User: Which surface of the target, pyridoxine 5'-phosphate oxidase from Corynebacterium, does this 71-residue minibinder cover?

Target: MTLATVGEDGYPRTRTVNVNGVRDDGGVLFHTDARSRKVRDIDAGGKASLTVLTTDSSRQVTVIGDVARADEETERTVYAGQPRYLQLLAWLNDRGLAQEDRTERRRRWAQFDRDNPDLAEQDPPSTWAVFAVVPREYLFWEGDDEGPSRRVRYTRTSDGWETEILPG

Starting binder: SPSEEPAAYLPALQLRVELALFAESREELRARARRIRRDIRAMERRYRGNPEVMADVARMKRYVREELRGV

A model of the two together, with the target as the first chain:
């Protein structure tokens, strides 16, 4: 998924993130490293957009909203639900280790993996962060190989959502 | 909450369907699909007397059937 943020300089920046789920309030969850540029942009502006394309590119969803850090319980739950590779990466995605050669990086990876069989049951590293984008707008795009594409836009109102059907 | 704002919950359900297609395994895809279907049934039971909500639920059920076919 592509996350767009706006920095203090007013310029938009994009990067790939994994979407970890949708809260009951519609908040779209993603995890990131707390030291990253995107976290600084979020802290400064508090606004984000997410764009999701299906694997075959037949559908697209854009979500626009306010973004804030999720609570510690959500961060722990998302971390515990990750594949083991991503749990290991959360600990080992380190600037110092990145400077080592491939042999040393693999050796330290294997050592950490052996030493920590229960990573899913442990608290995540302090650099593990989960954010929620609380939607103000959704845009659902649907492609069609044999007809016109179409969009459905939801815009938040005081008592729900306004729905608009748009050409694609 | 979804139970208090049915119109607000439907775009979140539609997003969950789109995100389910990014599951890394067929097992995970099926798990996400089961949760989506369960939540739709709960909404259907909750709002049975509201024709506008039930029309939206019917549209979502058709969407799930088409998008998650065979899941």
């Amino acid at each position: 998924m592509t996350l767009a943020t706006v920095g203090e300089d007013g310029y938009p920046r994009t990067r790939t993130v994994n979407v970890n789920g949708v809260r009951d309030d519609g908040g779209v969850l993603f995890h990131t490293d707390a030291r990253s540029r995107k976290v600084r942009d979020i802290d400064a502006g508090g606004k984000a957009s997410l764009t999701v394309l299906t694997t075959d590119s037949s559908r697209q969803v854009t979500v626009i909203g306010d973004v804030a850090r999720a609570d510690e319980e959500t961060e722990r739950t998302v971390y515990a639900g990750q594949p083991r590779y991503l749990q290991l990466l959360a600990w080992l995605n380190d600037r110092g280790l990145a400077q080592e050669d491939r042999t040393e990086r693999r050796r330290r990876w294997a050592q950490f993996d052996r030493d920590n069989p229960d990573l899913a049951e442990q608290d995540p590293p302090s650099t593990w962060a989960v954010f929620a984008v609380v939607p103000r707008e959704y845009l659902f795009w649907e492609g069609d190989d044999e007809g016109p594409s179409r969009r459905v836009r939801y815009t938040r109102t005081s008592d729900g959502w306004e729905t608009e059907i748009l050409p694609g | 909450s979804p139970s208090e704002e049915p119109a607000a919950y439907l775009p979140a359900l539609q997003l969950r369907v789109e995100l389910a297609l990014f599951a890394e395994s067929r097992e995970e895809l099926r798990a996400r699909a089961r949760r989506i279907r369960r939540d739709i049934r709960a909404m259907e039971r909750r709002y049975r007397g509201n024709p506008e909500v039930m029309a939206d639920v019917a549209r979502m059920k058709r969407y799930v059937r088409e998008e998650l076919r065979g899941v």

Advisor: It covers a sheet of strands bearing the target's Val22, Val52, Val61, Tyr138, Phe140, Tyr154, Trp161 and Arg59, mostly with its first helix. All structures and outcomes here are computed predictions, unconfirmed by experiment.

User: Is replacing the binder's Glu5 with Asp and Arg59 with Met a predicted upgrade or downgrade?

Advisor: Neither; it is a sideways move, so the starting design stays. Either acid at position 5 only grazes target Asp159 and Gly160, and Met59 gives up just a faint contact with target Tyr154.

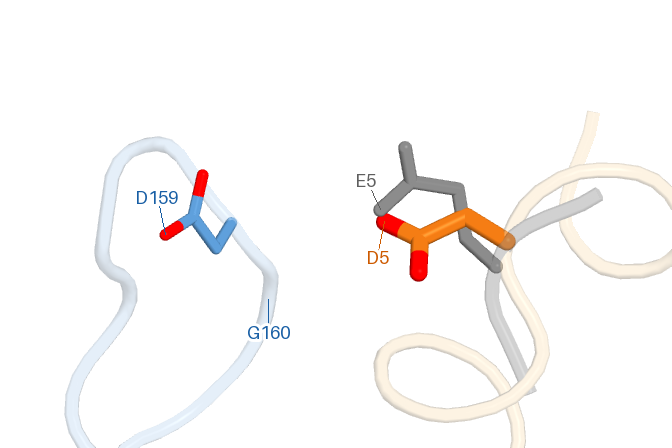
Glu5 to Asp near target Asp159 and Gly160, with the old side chain gray, the new orange and target residues blue. Only one of the repeated predictions is pictured each time, with dashes for its possible hydrogen bonds; some don't hold up in repeat predictions, and the text doesn't count them.

User: Would Pro11 to Val change binding?

Advisor: Essentially no, by prediction, so Pro stays. In the first helix, it rests on target Tyr138, Tyr154 and Trp161. Val, similarly compact and nonpolar, keeps both tyrosines but loses the tryptophan.

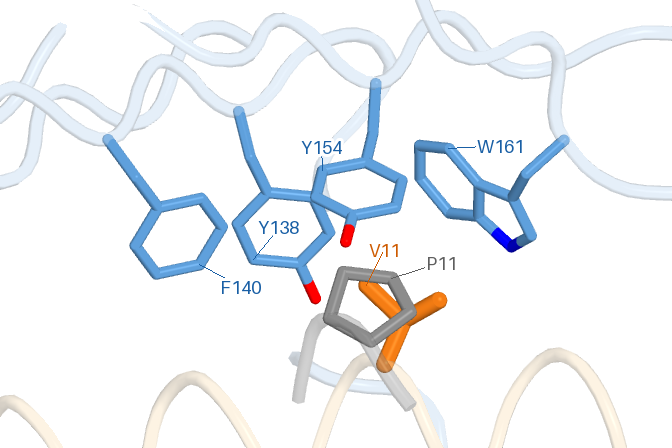
Pro11 to Val beside target Tyr138, Phe140, Tyr154 and Trp161.

User: Would Gln14 to Leu bind better or worse?

Advisor: Better, as modelled, and it becomes the best design so far. Gln lies against target Phe140 and hydrogen-bonds to Tyr154, while Leu packs against both rings. Nonpolar contact seems worth more here than that bond.

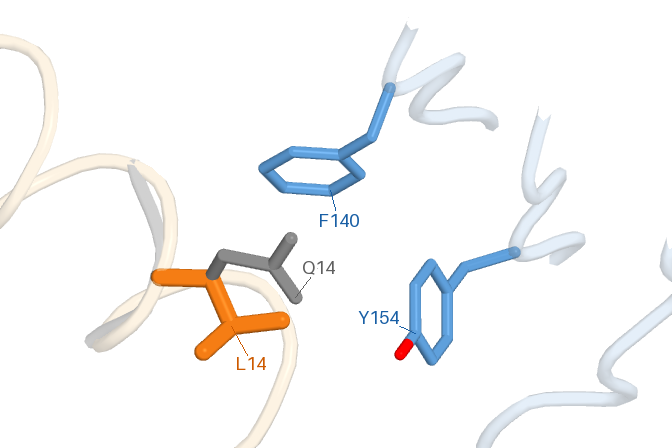
Gln14 to Leu beside target Phe140 and Tyr154.

User: Claim: Ala7 to Tyr with Phe22 to Trp makes a better binder. Agree?

Advisor: Disagree; predicted binding is worse, and both are dropped. Tyr7 loses alanine's light touch on target Gly160 and Trp161. In the loop after the first helix, Trp22 keeps target Val52, trades Met1 for Leu53 and Thr54, and hydrogen-bonds to the Leu53 backbone. Either larger ring might fit poorly, but the contacts don't settle it.

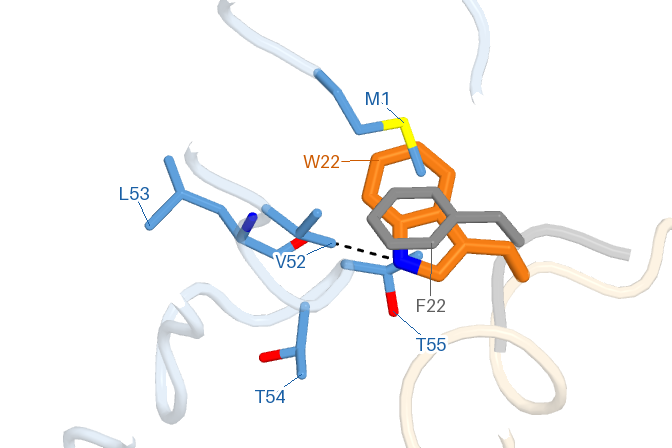
Phe22 to Trp near target Val52, Leu53 and Thr54.

User: Is it true that Ala7 to Glu leaves binding unaffected?

Advisor: Yes, the prediction is about level, and Ala stays. Both merely skim the target around Gly160 and Trp161, so the acid probably has little to engage.

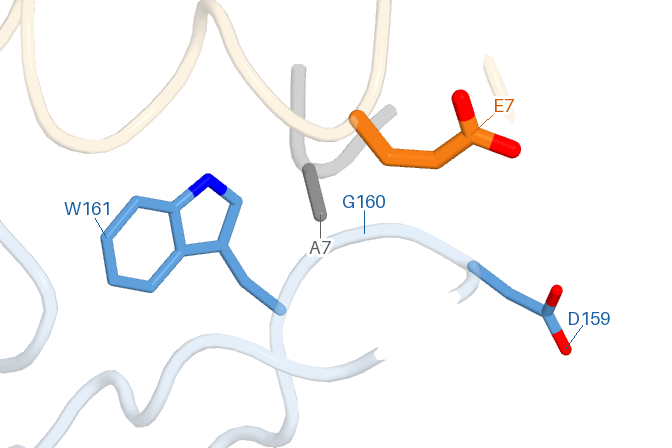
Ala7 to Glu near target Asp159, Gly160 and Trp161.

User: Is Glu18 to Asp with Glu24 to Asn an upgrade or a downgrade?

Advisor: A predicted upgrade, and both carry forward. Like Glu, Asp18 touches target Arg59 and Val61, but it adds a salt bridge to the arginine. Loop residue 24 moves from grazing target Pro83 to grazing Gly81 and Gln82. The whole binder also shifts, so neither replacement can take sole credit.

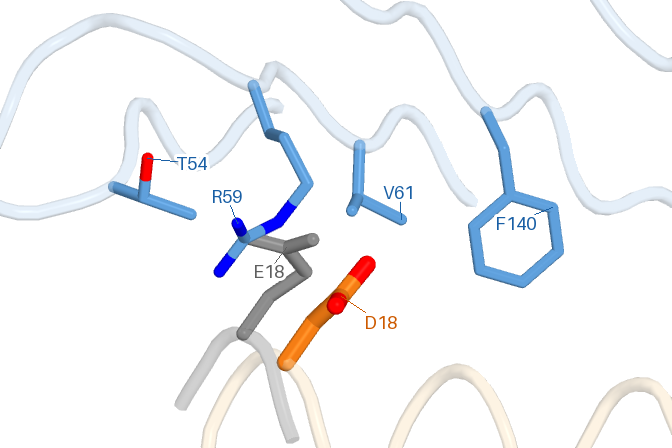
Glu18 to Asp near target Arg59 and Val61.

User: Would Pro11 to Gln make any difference to binding?

Advisor: Yes, it is expected to be far weaker, so Pro remains. The variant has no reliable placement on the target. A longer, polar side chain may sit badly among the target's aromatic rings.

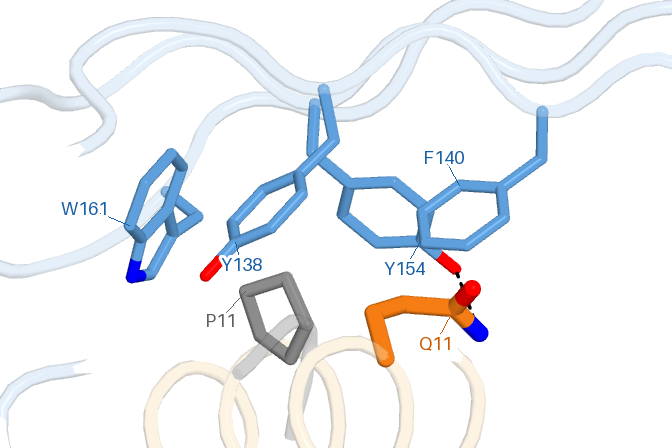
Pro11 to Gln with target Tyr138, Phe140, Tyr154 and Trp161.

User: Would Ala12 to Arg with Leu21 to Arg bind better or worse?

Advisor: Better in the prediction, and both are kept. Ala12 touches target Asp25; Arg12 also reaches Gly26 and hydrogen-bonds to the Asp24 backbone. Leu21 has no lasting contact, whereas Arg21 lies against target Thr54 and bonds to the Leu53 backbone. Long hydrogen-bond donors plausibly suit these polar edges, though their separate contributions are unknown.

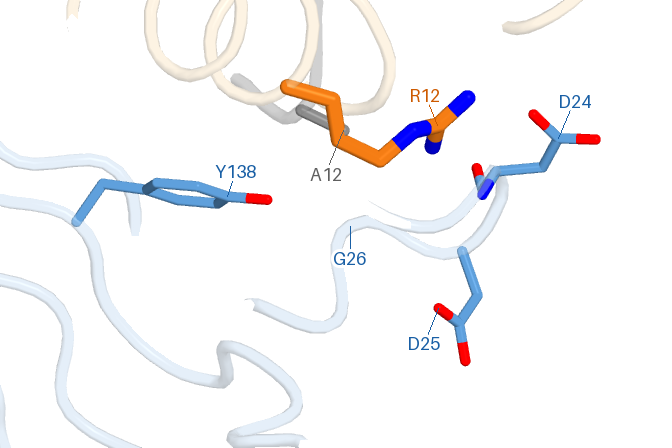
Ala12 to Arg near target Asp24, Asp25 and Gly26.

User: Claim: Glu66 to Arg improves on the best design so far. Agree?

Advisor: Disagree; computed binding is worse, so Glu stays. From the third helix, Glu66 forms a salt bridge with target Arg59. Arg66 pairs with target Glu142 instead but brings positive charge close to that arginine, and repulsion may outweigh the new bridge.

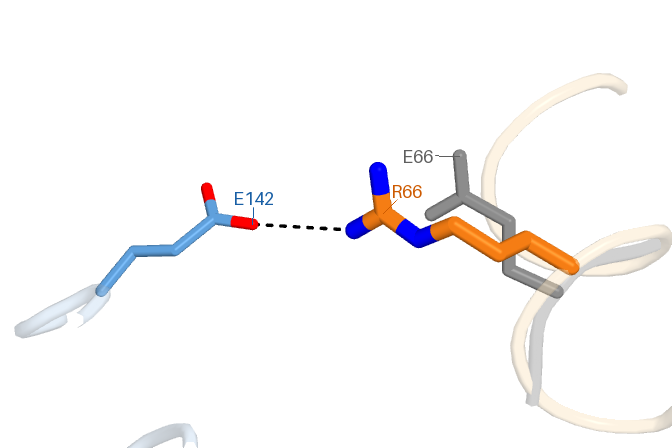
Glu66 to Arg near target Glu142, with the old binder laid onto the new pose.

User: Is it true that Ser3 to Asp leaves binding unaffected?

Advisor: No, predicted binding rises, and Asp3 is adopted. Neither residue makes steady contact with the target from this N-terminal loop, so the contacts don't explain the gain.

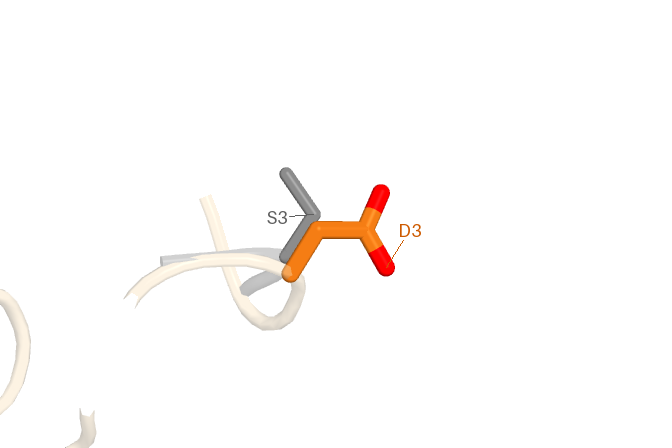
Ser3 to Asp, with no target residue close enough to draw.

User: Is Leu10 to Asn with Leu15 to Met an upgrade or a downgrade?

Advisor: A large predicted downgrade, and neither is kept. Asn10 loses a marginal contact with target Tyr154. Leu15 nestles among target Val22, Val28, Val63 and Tyr138; Met keeps the last two and gains Val61, but loses Val22 and Val28. Its unbranched shape may fit less well, although Asn10 could share the blame.

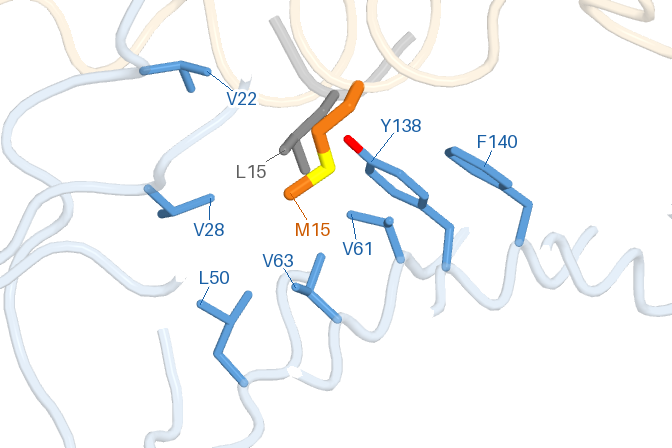
Leu15 to Met among target Val22, Val28, Val61, Val63 and Tyr138.

User: Would Leu15 to Ala alone alter binding?

Advisor: Yes, modelled binding is far weaker, so Leu stays. Ala touches only target Tyr138 and loses all the valines. This lone replacement suggests that filling the hydrophobic hollow is central to the interface.

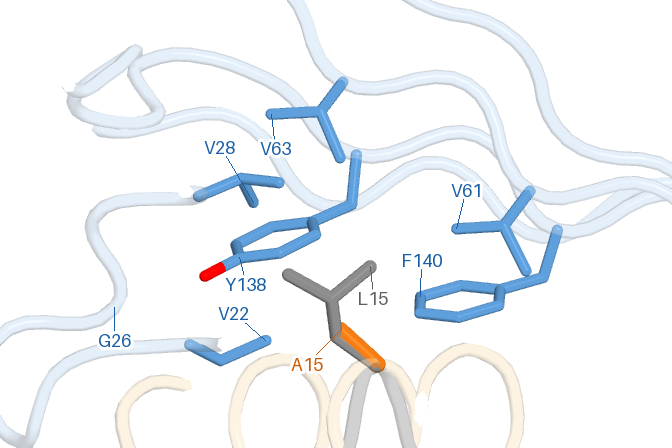
Leu15 to Ala among target Val22, Val28, Val63 and Tyr138.

User: Would Glu67 to Asp bind better or worse?

Advisor: Better, by prediction, and it carries forward. The shorter acid keeps the salt bridge to target Arg59 but gives up contact with Thr54 and hydrogen bonds to Thr55. Binder Glu66 loses its own bridge, while binder Leu15 gains target Val61. The helices may settle more favorably, but the contacts offer no clear explanation.

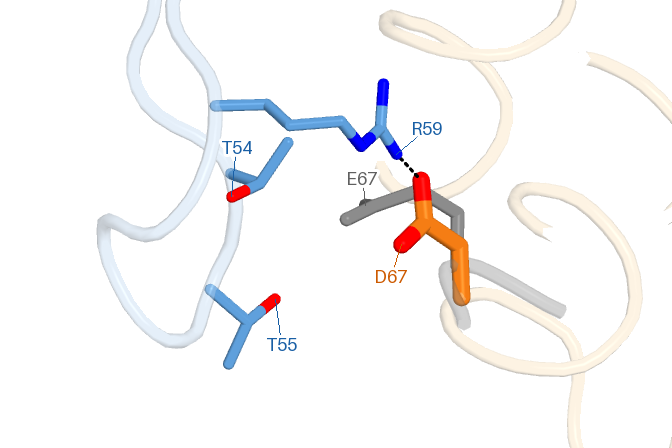
Glu67 to Asp near target Thr54, Thr55 and Arg59.

User: Claim: Arg12 to Ala with Leu14 to Gln makes a better binder. Agree?

Advisor: Disagree; it is expected to bind worse, and both are discarded. Ala12 loses the bond to the target's Asp24 backbone and only brushes that loop. Gln14 still meets target Phe140 but shows no hydrogen bond to Tyr154. The result fits the earlier gains at these positions without separating them.

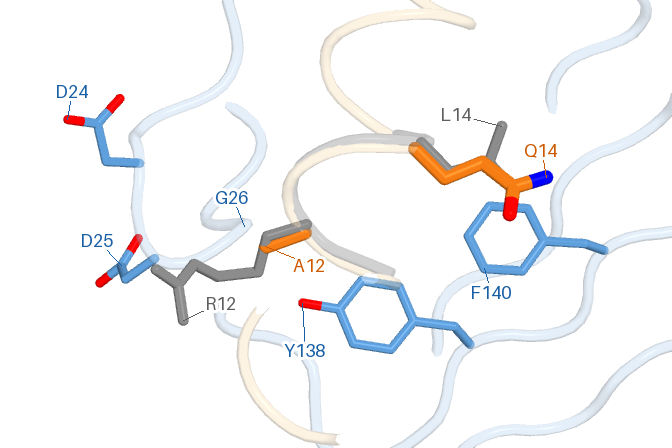
Arg12 to Ala and Leu14 to Gln near target Asp24, Asp25, Gly26 and Phe140.

User: Is it true that Pro11 to Arg leaves binding unaffected?

Advisor: No, predicted binding drops sharply, and Pro is retained. Pro now touches target Tyr138, Phe140 and Tyr154. Arg loses Phe140, and binder Ala7 comes away from target Trp161. A long, charged side chain probably cannot fit without disturbing the helix.

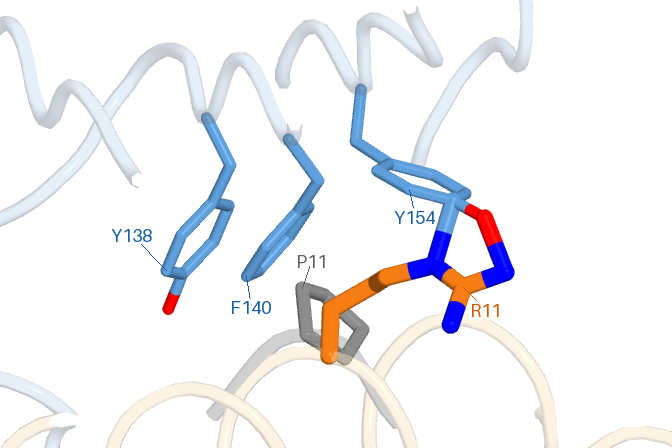
Pro11 to Arg beside target Tyr138, Phe140 and Tyr154.

User: Is Glu5 to Met with Leu15 to Val an upgrade or a downgrade?

Advisor: A computed downgrade, so both are dropped. Position 5 stays peripheral. Val15 touches target Tyr138 and Phe140 but none of the valines that Leu reaches, and binder Leu19 loses target Val22 and Val28. Short reach at position 15 is the likelier cause, given the Ala variant, though it isn't isolated here.

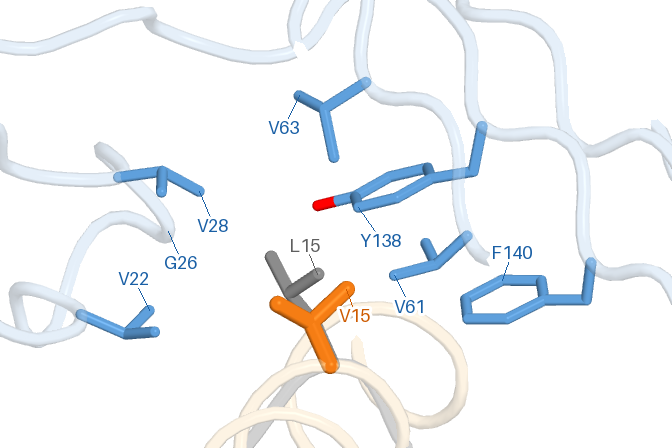
Leu15 to Val among target Val22, Val28, Val61, Val63, Tyr138 and Phe140.

User: Would Pro11 to Ile bind any differently?

Advisor: Yes, far more weakly in the prediction, so Pro stays. Ile keeps the target's two tyrosines and trades Phe140 for Trp161, while binder Ala7 and Ala8 lose that tryptophan. Being nonpolar seems insufficient: size may be the limit, since the smaller Val is tolerated, albeit in the starting design.

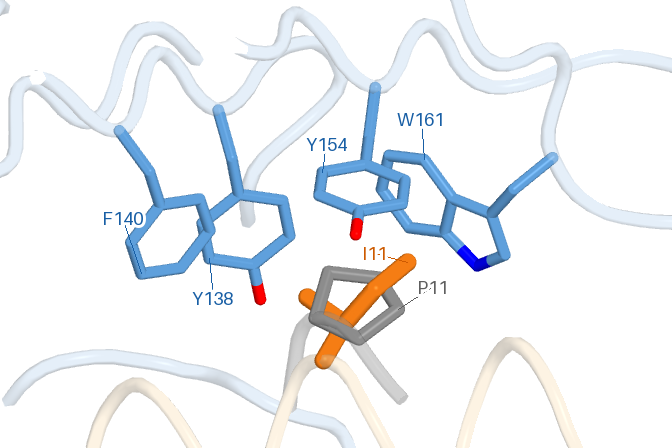
Pro11 to Ile beside target Tyr138, Phe140, Tyr154 and Trp161.

User: Would Leu19 to Pro bind better or worse?

Advisor: Far worse, as modelled, and it is not kept. Leu19 packs against target Val19, Val22, Val28 and Val52, whereas the variant yields no trustworthy complex. Proline lacks leucine's reach and a backbone hydrogen-bond donor, so it probably both empties this site and distorts the helix.

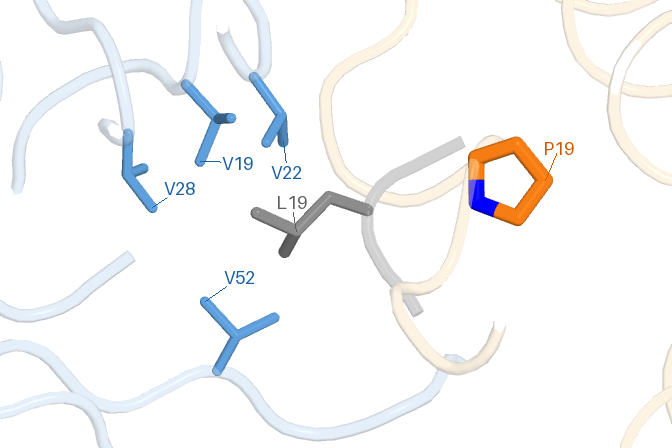
Leu19 to Pro among target Val19, Val22, Val28 and Val52, with the variant laid onto the earlier design's pose.

User: Which design comes out best, and what does this target want?

Advisor: The best is the Glu67 to Asp variant, which also carries Asp3, Arg12, Leu14, Asp18, Arg21 and Asn24. It is predicted to bind far better than the start, with a confidently modelled interface.

Final binder: SPDEEPAAYLPRLLLRVDLARFANSREELRARARRIRRDIRAMERRYRGNPEVMADVARMKRYVREDLRGV

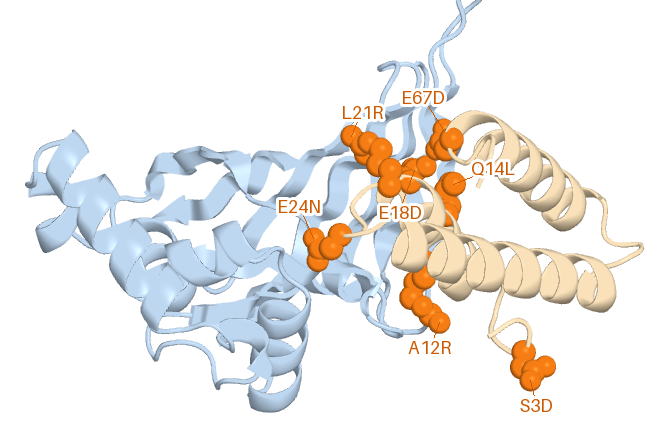
The final complex, with the target pale blue, the binder pale orange and side chains that differ from the start as orange spheres.

The predictions favor a first helix with a closely fitted nonpolar face: compact Pro11 against the target's aromatic rings, Leu14 on target Phe140, and Leu15 and Leu19 among the target's valines. Around it, they favor short acids at binder positions 18 and 67, both pairing with target Arg59, and arginines at 12 and 21 that hydrogen-bond to the target's backbone. Of these polar choices, only Asp67 is tested alone. Asp3 also helps, for no visible reason.

They disfavor side chains larger than Val at binder position 11, smaller ones than Leu at 15, proline at 19, and positive charge at 66 beside target Arg59. Met15 and the bulky rings of Tyr7 and Trp22 also look unpromising, though each appears only in a paired replacement.